# Side-chain requirements of an antibody Fv against a DUF503 protein

The target was a DUF503 domain-containing protein from an Acidimicrobiia bacterium: MHVLAVVYDLHIPGCQSLKERRSVLRPVLSGVARRFSVSVAETGHNDLWQRAEVGVAVVSGQTSQCRTLADELDRYMWSIPEIEVVGSTAHWLNTDE

The starting Fv comprised a heavy chain (HC) and a light chain (LC): VH: QVQLVQSGAEVKKPGSSVKVSCKASGGSIINYYISWVRQAPGQGLEWMGWISLFFDSKNYAQKFQGRVIITADESSNTAYMELNSLKSEDTAVYYCAKSPIVSNENPIPENSFAFDIWGQGTMVTVSS VL: DIVLTQTPLSLPVSLGDQASISCRSSQSLLTISGSNNLHWYLQKPGQSPKLLIYKGSNRFSGVPDRFSGSGSGTDFTLKISRVEAEDLGVYFCSQLSRNLTITFGAGTKLELK

Predicted starting complex, target first:
């Protein structure tokens, strides 16, 4: 079993309330969950209007499938016009790191 | 098996527009990124942009931003590239090319980030 | 934009020779997963480009095993162990950046001496 975790640091330009923040992030999280076989959740910066941390976990029996899915998901995240990816970090669990 | 067939050659005047079509067969266009790449005579390859219907997204090369419009129609299984305000420097062969999309419903082909099938090319000549 | 620099621009060979083509990137091409987002194409005269190698080192279906790709990050090499007549043409490397832009190297023309 191989797990590749990715942590995204996001900027939400022009956001002026926690309600507005939620209306941007909810579609982002559901869009990921709908398109990819991954676990996704908001993991930080919850009290900041224009920042969010989103965690993703990719699990597969093969490292090549984890890599390819994570790379495609990364392109999807960079394609979402309502957010800016300001940082990302990947971690292998129980196999590589 | 999967094929991309492009519309025929065109001769255009400076300042006009051209719209090249790229029809897929043997697979559904929703499962692909469709990119447009051009090649001026005797020159290298120049990427213009891509579209994905599955991700509802597109991106253009900065050089063509504002002049290029890339669209796709799932029902006709066809992608289009429109280039406006043509100049003589736009004389080139225009290719469409696809790469597969990776998702829950389309598990990973090994070449998911490369152009595995190319159209035959469409010569566009811009002359006065 | 990421610049891909191919060397040499022209590579004259005899049939049966080994050939080596370099692609150097102005920035690392490692993806978030540690894969290399660098691909190789061959364009024969009068034809569309065809995929040879994807993700730095993987041969595309139907590509002979005399083609091999190597390298990581910024420096990549395509090798042909025994050049055949069908291998003549222009070789391009390409990359997809994280901001979803694609660039190509200028090409290397593999031609007979």
């Amino acid at each position: 079993m191989h797990v590749l975790a990715v942590v995204y640091d996001l900027h939400i330009p022009g956001c002026q309330s926690l309600k507005e923040r939620r209306s941007v992030l909810r579609p982002v999280l559901s869009g990921v969950a709908r398109r990819f076989s991954v676990s996704v959740a908001e993991t930080g910066h919850n009290d900041l209007w224009q920042r969010a941390e989103v965690g993703v976990a990719v699990v597969s029996g093969q490292t090549s499938q984890c890599r390819t899915l994570a790379d495609e998901l990364d392109r999807y995240m960079w394609s979402i016009p309502e957010i800016e990816v300001v940082g990302s970090t990947a971690h292998w669990l129980n196999t590589d790191e | 098996q999967v094929q991309l067939v492009q519309s025929g050659a065109e001769v255009k005047k400076p300042g006009s527009s051209v719209k090249v079509s790229c029809k897929a067969s043997g697979g559904s266009i929703i499962n692909y990124y469709i990119s447009w790449v051009r090649q001026a005579p005797g020159q290298g390859l120049e990427w213009m942009g891509w579209i994905s219907l599955f991700f509802d997204s597109k991106n253009y090369a900065q050089k063509f931003q504002g002049r290029v419009i890339i669209t796709a129609d799932e029902s006709s299984n066809t992608a289009y590239m429109e280039l406006n305000s043509l100049k003589s420097e736009d004389t080139a062969v225009y290719y469409c090319a696809k790469s597969p999309i990776v998702s829950n419903e389309n598990p990973i082909p090994e070449n998911s980030f490369a152009f595995d099938i190319w159209g035959q090319g469409t010569m566009v000549t811009v002359s006065s | 934009d990421i610049v891909l620099t191919q060397t040499p621009l022209s590579l004259p060979v005899s049939l049966g020779d080994q050939a080596s083509i370099s692609c150097r990137s102005s920035q690392s091409l490692l993806t978030i997963s540690g894969s290399n987002n660098l691909h190789w194409y061959l364009q024969k005269p009068g034809q569309s480009p065809k995929l040879l190698i994807y993700k730095g080192s993987n041969r595309f279906s139907g590509v002979p095993d005399r083609f091999s790709g190597s390298g990581s990050g910024t420096d990549f090499t395509l090798k042909i162990s025994r050049v055949e007549a069908e291998d003549l043409g222009v070789y391009f490397c390409s990359q997809l950046s994280r901001n979803l832009t694609i660039t190509f190297g200028a090409g290397t023309k593999l031609e007979l001496k």

The site was largely helical. The HC covered target R35, F36, T68 and E72, while the LC surrounded target D71 and reached W78 and the strand residue V6. Numbering is sequential along each chain, and residues without an HC or LC prefix belong to the target. All structures and binding outcomes were computed, not measured. Each variant was built on and compared with the reference, the best design up to that point.

## CDR-L1 and the surrounding loops

With LC I32S and LC S35N applied, predicted binding was greatly reduced. LC I32 had rested against V6, Y8 and D74, whereas LC S35 only grazed R67 and D71. The variant could not be placed reliably. Lost hydrophobic packing was a plausible cause, although the pair did not separate the swaps.

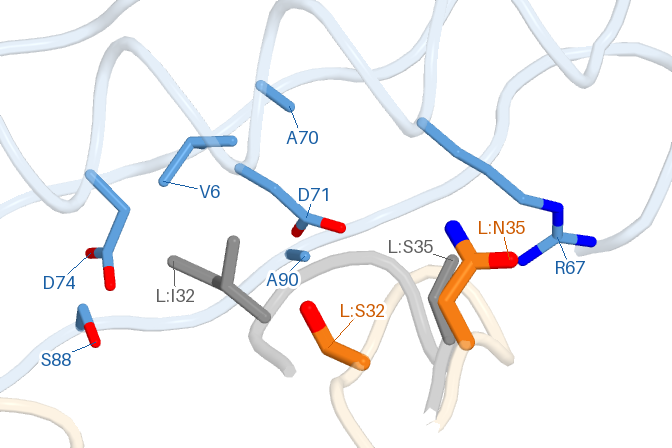
LC I32S and LC S35N overlaid on the reference pose near V6, R67 and D71, with old side chains gray, new ones orange and target residues blue. The close-ups each come from a single predicted structure, whose polar contacts are dashed; the discussion ignores those that don't recur across predictions.

HC I108P was assessed next and fell far below the reference in predicted binding. The isoleucine had lain against Q65 and T68. Proline is shorter and restricts the backbone, which this version of CDR-H3 may have tolerated poorly, but no dependable complex emerged to show it.

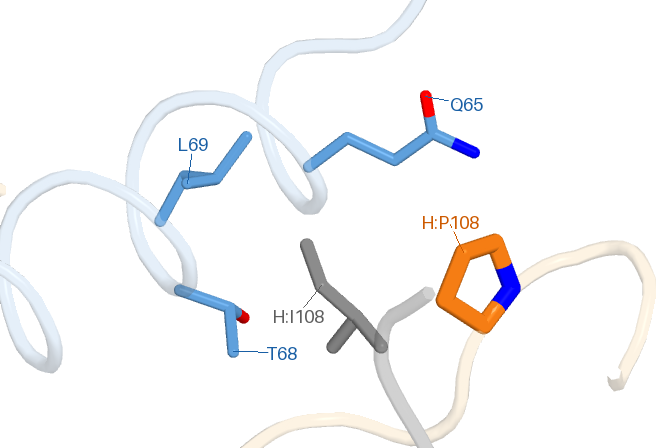
HC I108P overlaid near Q65, T68 and L69.

Versus the reference, HC Y33R with LC I32V was predicted to bind far worse. The tyrosine had hydrogen-bonded to E72, and valine shortened the side chain reaching V6 and Y8. With the binding geometry uncertain, either swap could have been responsible.

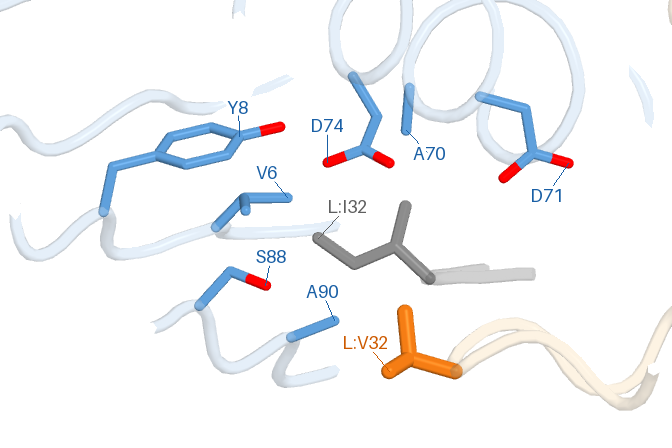
LC I32V overlaid near V6, Y8 and D74.

With LC S33N and LC R98P applied, binding was expected to be much weaker. LC S33 had hydrogen-bonded to R67 and D71, while LC R98 formed a salt bridge with D74 and contacted W78 and S88. No trustworthy pose resulted, but proline cannot supply that charge, and asparagine may have crowded the serine's site.

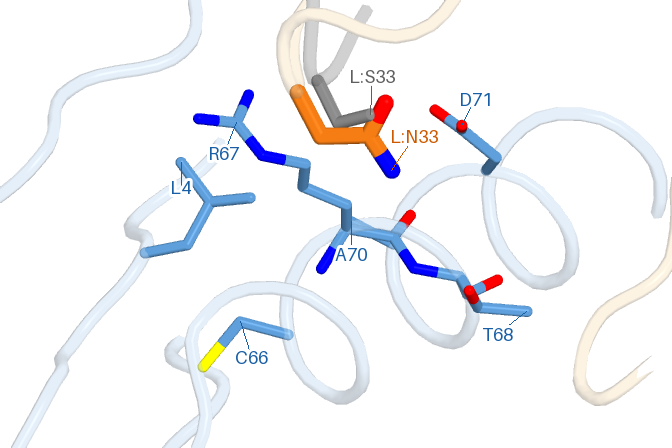
LC S33N overlaid near R67, A70 and D71.

Assessed together, HC I108P, LC T31L and LC I32S underperformed the reference by a wide computed margin. The original residues had engaged Q65, T68, D71 and the strand around V6, and the variant found no convincing placement. Leucine lacks the hydroxyl that LC T31 offered D71, one of several possible causes.

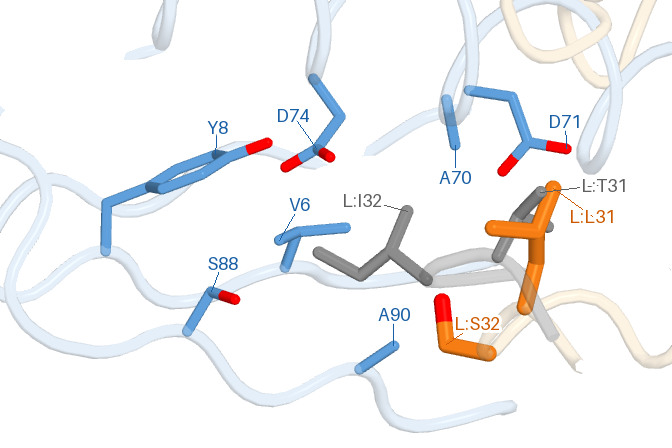
LC I32S and LC T31L overlaid near V6, D71 and D74.

Versus the reference, LC S35N with LC N99S was predicted to bind better. Where serine had scarcely reached the helix, LC N35 packed against R67 and hydrogen-bonded to D71. LC S99 gave up a marginal contact with W78, against which LC L100 now settled. The longer amide plausibly suited the D71 carboxylate, though neither swap was isolated. Both were carried forward.

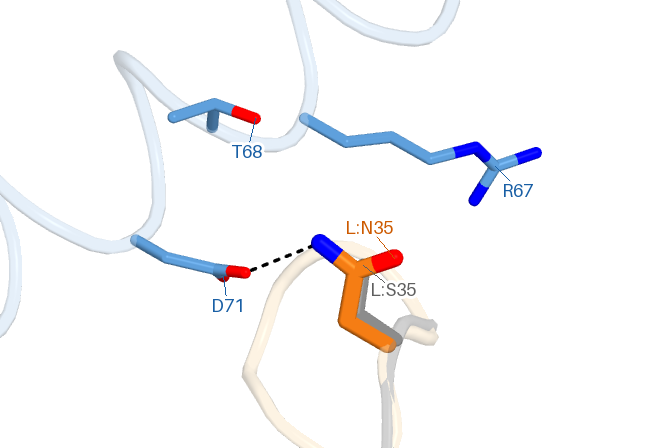
LC S35N beside R67, T68 and D71.

## CDR-H3 and CDR-L1 along the helix

With HC I108P, HC P109S and HC E110D applied, modelled binding dropped sharply. Neither residue at HC 108 held a steady contact, and HC 109 remained marginal. The shorter acid at HC 110 hydrogen-bonded to T68 instead of S64. HC V102 lost L69, HC N104 lost the R34 backbone and HC F113 lost D71, suggesting a disturbance across the loop.

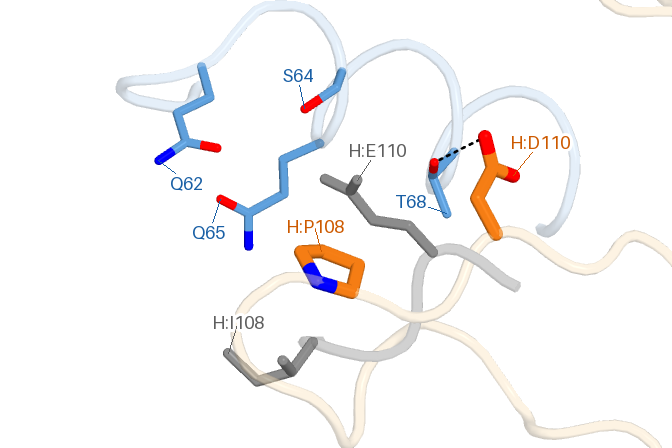
HC E110D and HC I108P beside S64, Q65 and T68.

The combination of HC I101V, HC I108P and LC I32S was predicted to underperform the reference severely. Of the replaced residues, only LC I32 had been firmly engaged, against V6 and D74; HC I101 merely brushed E72. Without a reliable pose, lost packing could not be distinguished from altered loop shape.

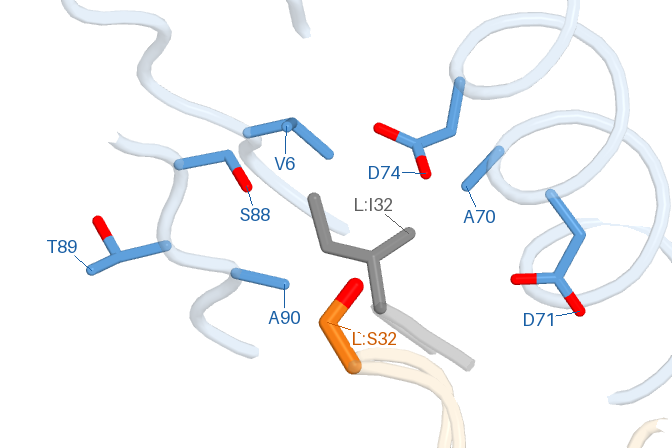
LC I32S overlaid near V6, D74 and S88.

Against the reference, HC V102L with LC S33A gave far worse computed binding. Leucine kept the valine's contacts with T68, L69 and E72. Alanine retained a backbone hydrogen bond to R67 but lost the bonds to D71 and to the R67 backbone. HC N104 also left F36, and LC I32 left D74. The missing hydroxyl was a likely cause, although the bulkier leucine may have contributed.

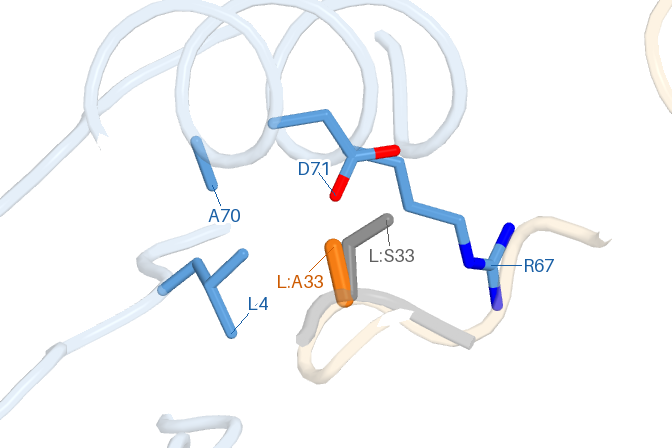
LC S33A beside R67, A70 and D71.

With LC I32S alone, predicted binding was greatly reduced. The isoleucine had packed against V6 and D74, and its replacement left no well-defined complex. This swap was therefore damaging by itself, probably because a small polar side chain cannot cover the nonpolar surface between strand and helix.

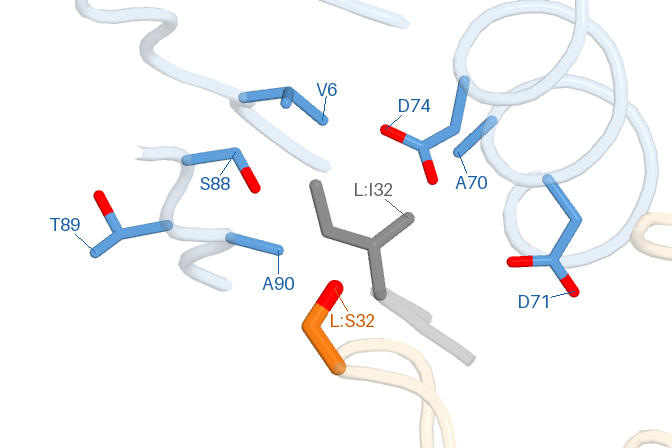
LC I32S overlaid near V6, A70 and D74.

HC P109S, HC E110D and HC F113S were assessed together and outperformed the reference in predicted binding. HC F113 had lain across D71, E72 and R75, whereas serine only skimmed R75. The bond from HC 110 to S64 disappeared, and HC S109 and HC D110 hardly reached T68. These contacts did not explain the gain, though removing a bulky ring from a charged surface may have eased the fit. This variant became the reference.

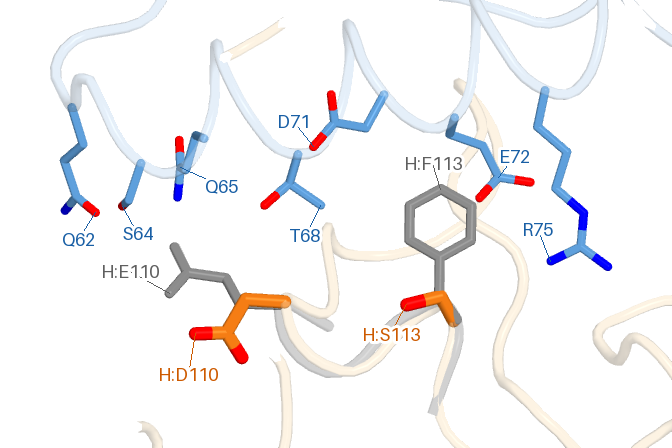
HC F113S and HC E110D beside T68, D71, E72 and R75.

## Polar contacts at T68, D71 and E72

Versus the new reference, LC T31V was expected to bind far worse. Valine resembles threonine in shape but has a methyl in place of the hydroxyl, and the hydrogen bond to D71 vanished. LC S33 lost part of its bonding to R67 and D71, and LC I32 left D74. A new salt bridge from LC K55 to D71 did not compensate, suggesting that the hydroxyl helped position CDR-L1.

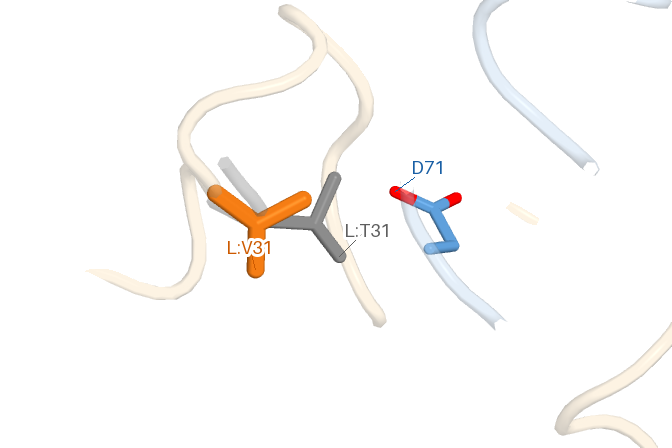
LC T31V beside D71.

With LC K55N applied, modelled binding was reduced. Lysine had touched T68 only lightly, and asparagine made no lasting contact. HC V102 gained a backbone hydrogen bond to E72, but HC Y33 parted from R75 and LC L100 from W78, so the cost may have been indirect.

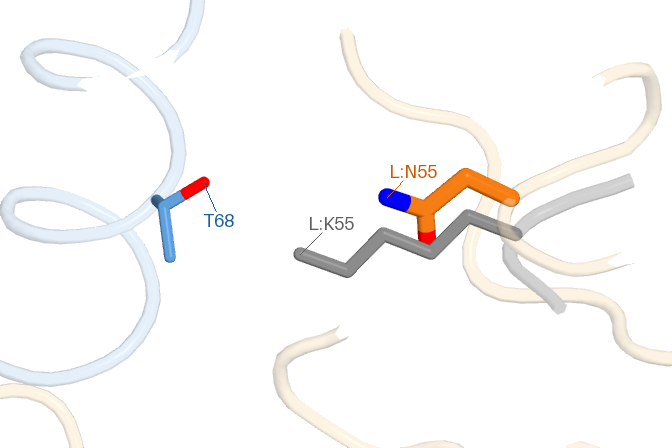
LC K55N beside T68.

A variant carrying HC Y33G, HC F54H and LC T31S fell far short of the reference in predicted binding. Glycine removed the tyrosine's contacts with E72 and R75, histidine kept little of the phenylalanine's hold on R35, and HC F55 withdrew from E72 and Y76. Because LC S31 still hydrogen-bonded to D71, the HC swaps seemed the likelier causes.

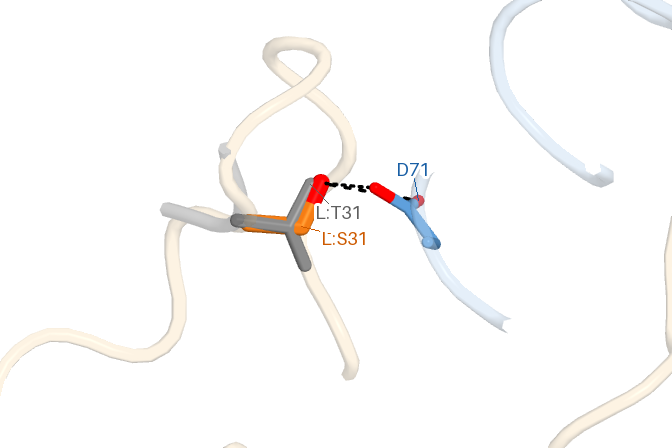
LC T31S beside D71.

Compared with the reference, HC Y33R alone was predicted to bind worse. Tyrosine had hydrogen-bonded to E72 while packing against both E72 and R75. Arginine formed a salt bridge with E72 but brought its positive charge close to R75. Repulsion and lost ring packing probably outweighed the new pairing.

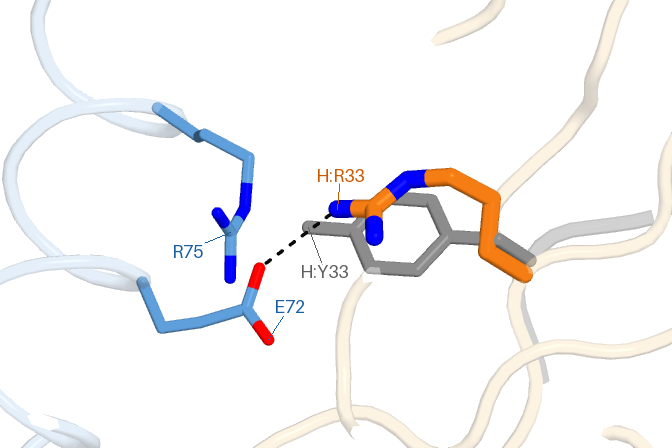
HC Y33R beside E72 and R75.

## The HC loops near F36 and Q65

With HC F55Y and HC I108L applied, computed binding declined. Tyrosine preserved the packing against R35, F36 and Y76 and met E72 through a hydrogen bond instead. Leucine only grazed Q65, where isoleucine had engaged both Q65 and T68, and HC V102 lost L69. The added hydrogen bonds, including those from HC N104 to S37, apparently did not offset the cost, which could not be assigned to either swap.

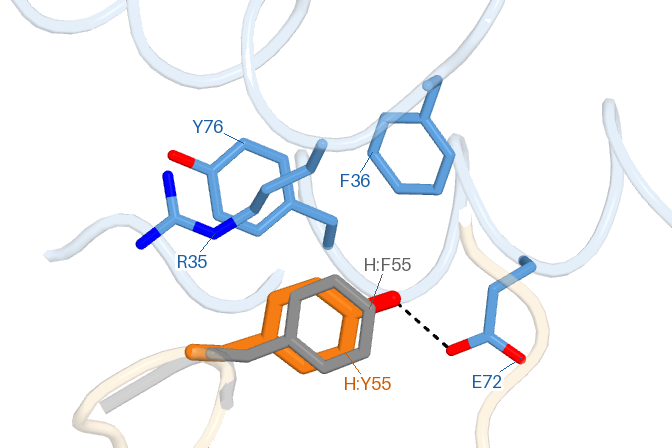
HC F55Y beside R35, F36, E72 and Y76.

HC I108P was assessed on this reference and was predicted to outperform it. Proline kept the contact with Q65 but not T68. HC V102 exchanged its packing against L69 for a backbone hydrogen bond to E72. HC S103 engaged F36 and the R35 backbone, while HC N104 released its bonds to R34 and R35. The swap was retained.

This variant differed from the much poorer one carrying HC I108P, HC P109S and HC E110D only by HC F113S. The small residue at HC 113 therefore mattered in this setting, perhaps by giving the stiffened loop room to settle.

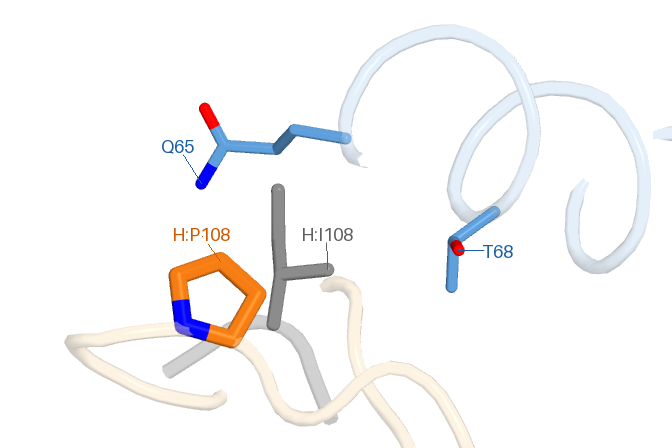
HC I108P beside Q65 and T68.

## The interface as a whole

That last variant was the best overall, with far better predicted binding than the start and a confidently modelled interface. It carried HC I108P, HC P109S, HC E110D, HC F113S, LC S35N and LC N99S: VH: QVQLVQSGAEVKKPGSSVKVSCKASGGSIINYYISWVRQAPGQGLEWMGWISLFFDSKNYAQKFQGRVIITADESSNTAYMELNSLKSEDTAVYYCAKSPIVSNENPPSDNSSAFDIWGQGTMVTVSS VL: DIVLTQTPLSLPVSLGDQASISCRSSQSLLTISGNNNLHWYLQKPGQSPKLLIYKGSNRFSGVPDRFSGSGSGTDFTLKISRVEAEDLGVYFCSQLSRSLTITFGAGTKLELK

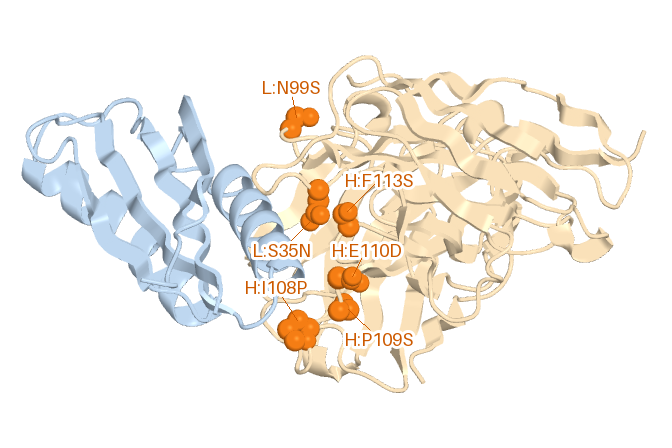
The final complex, with the target pale blue, the binder pale orange and side chains that differ from the start as orange spheres.

The predictions favored neutral hydrogen-bond donors around D71, namely hydroxyls at LC 31 and LC 33 and an amide at LC 35, beside a hydrophobic isoleucine at LC 32 reaching V6. Around E72, R75 and R35, they favored tyrosine at HC 33 and phenylalanines at HC 54 and HC 55, although the phenylalanines, like LC 33 and LC 35, were varied only in combination. The best model also kept LC K55 at T68, HC V102 and HC S103 at E72, and LC R98 and LC L100 against W78.

They disfavored removing the CDR-L1 hydroxyls, making LC 32 small and polar, exchanging LC K55 for asparagine, and placing a positive charge at HC 33 beside R75. Proline at HC 108 was favored only in the remodelled loop with serine at HC 113, so CDR-H3 swaps were best judged together with their neighbors.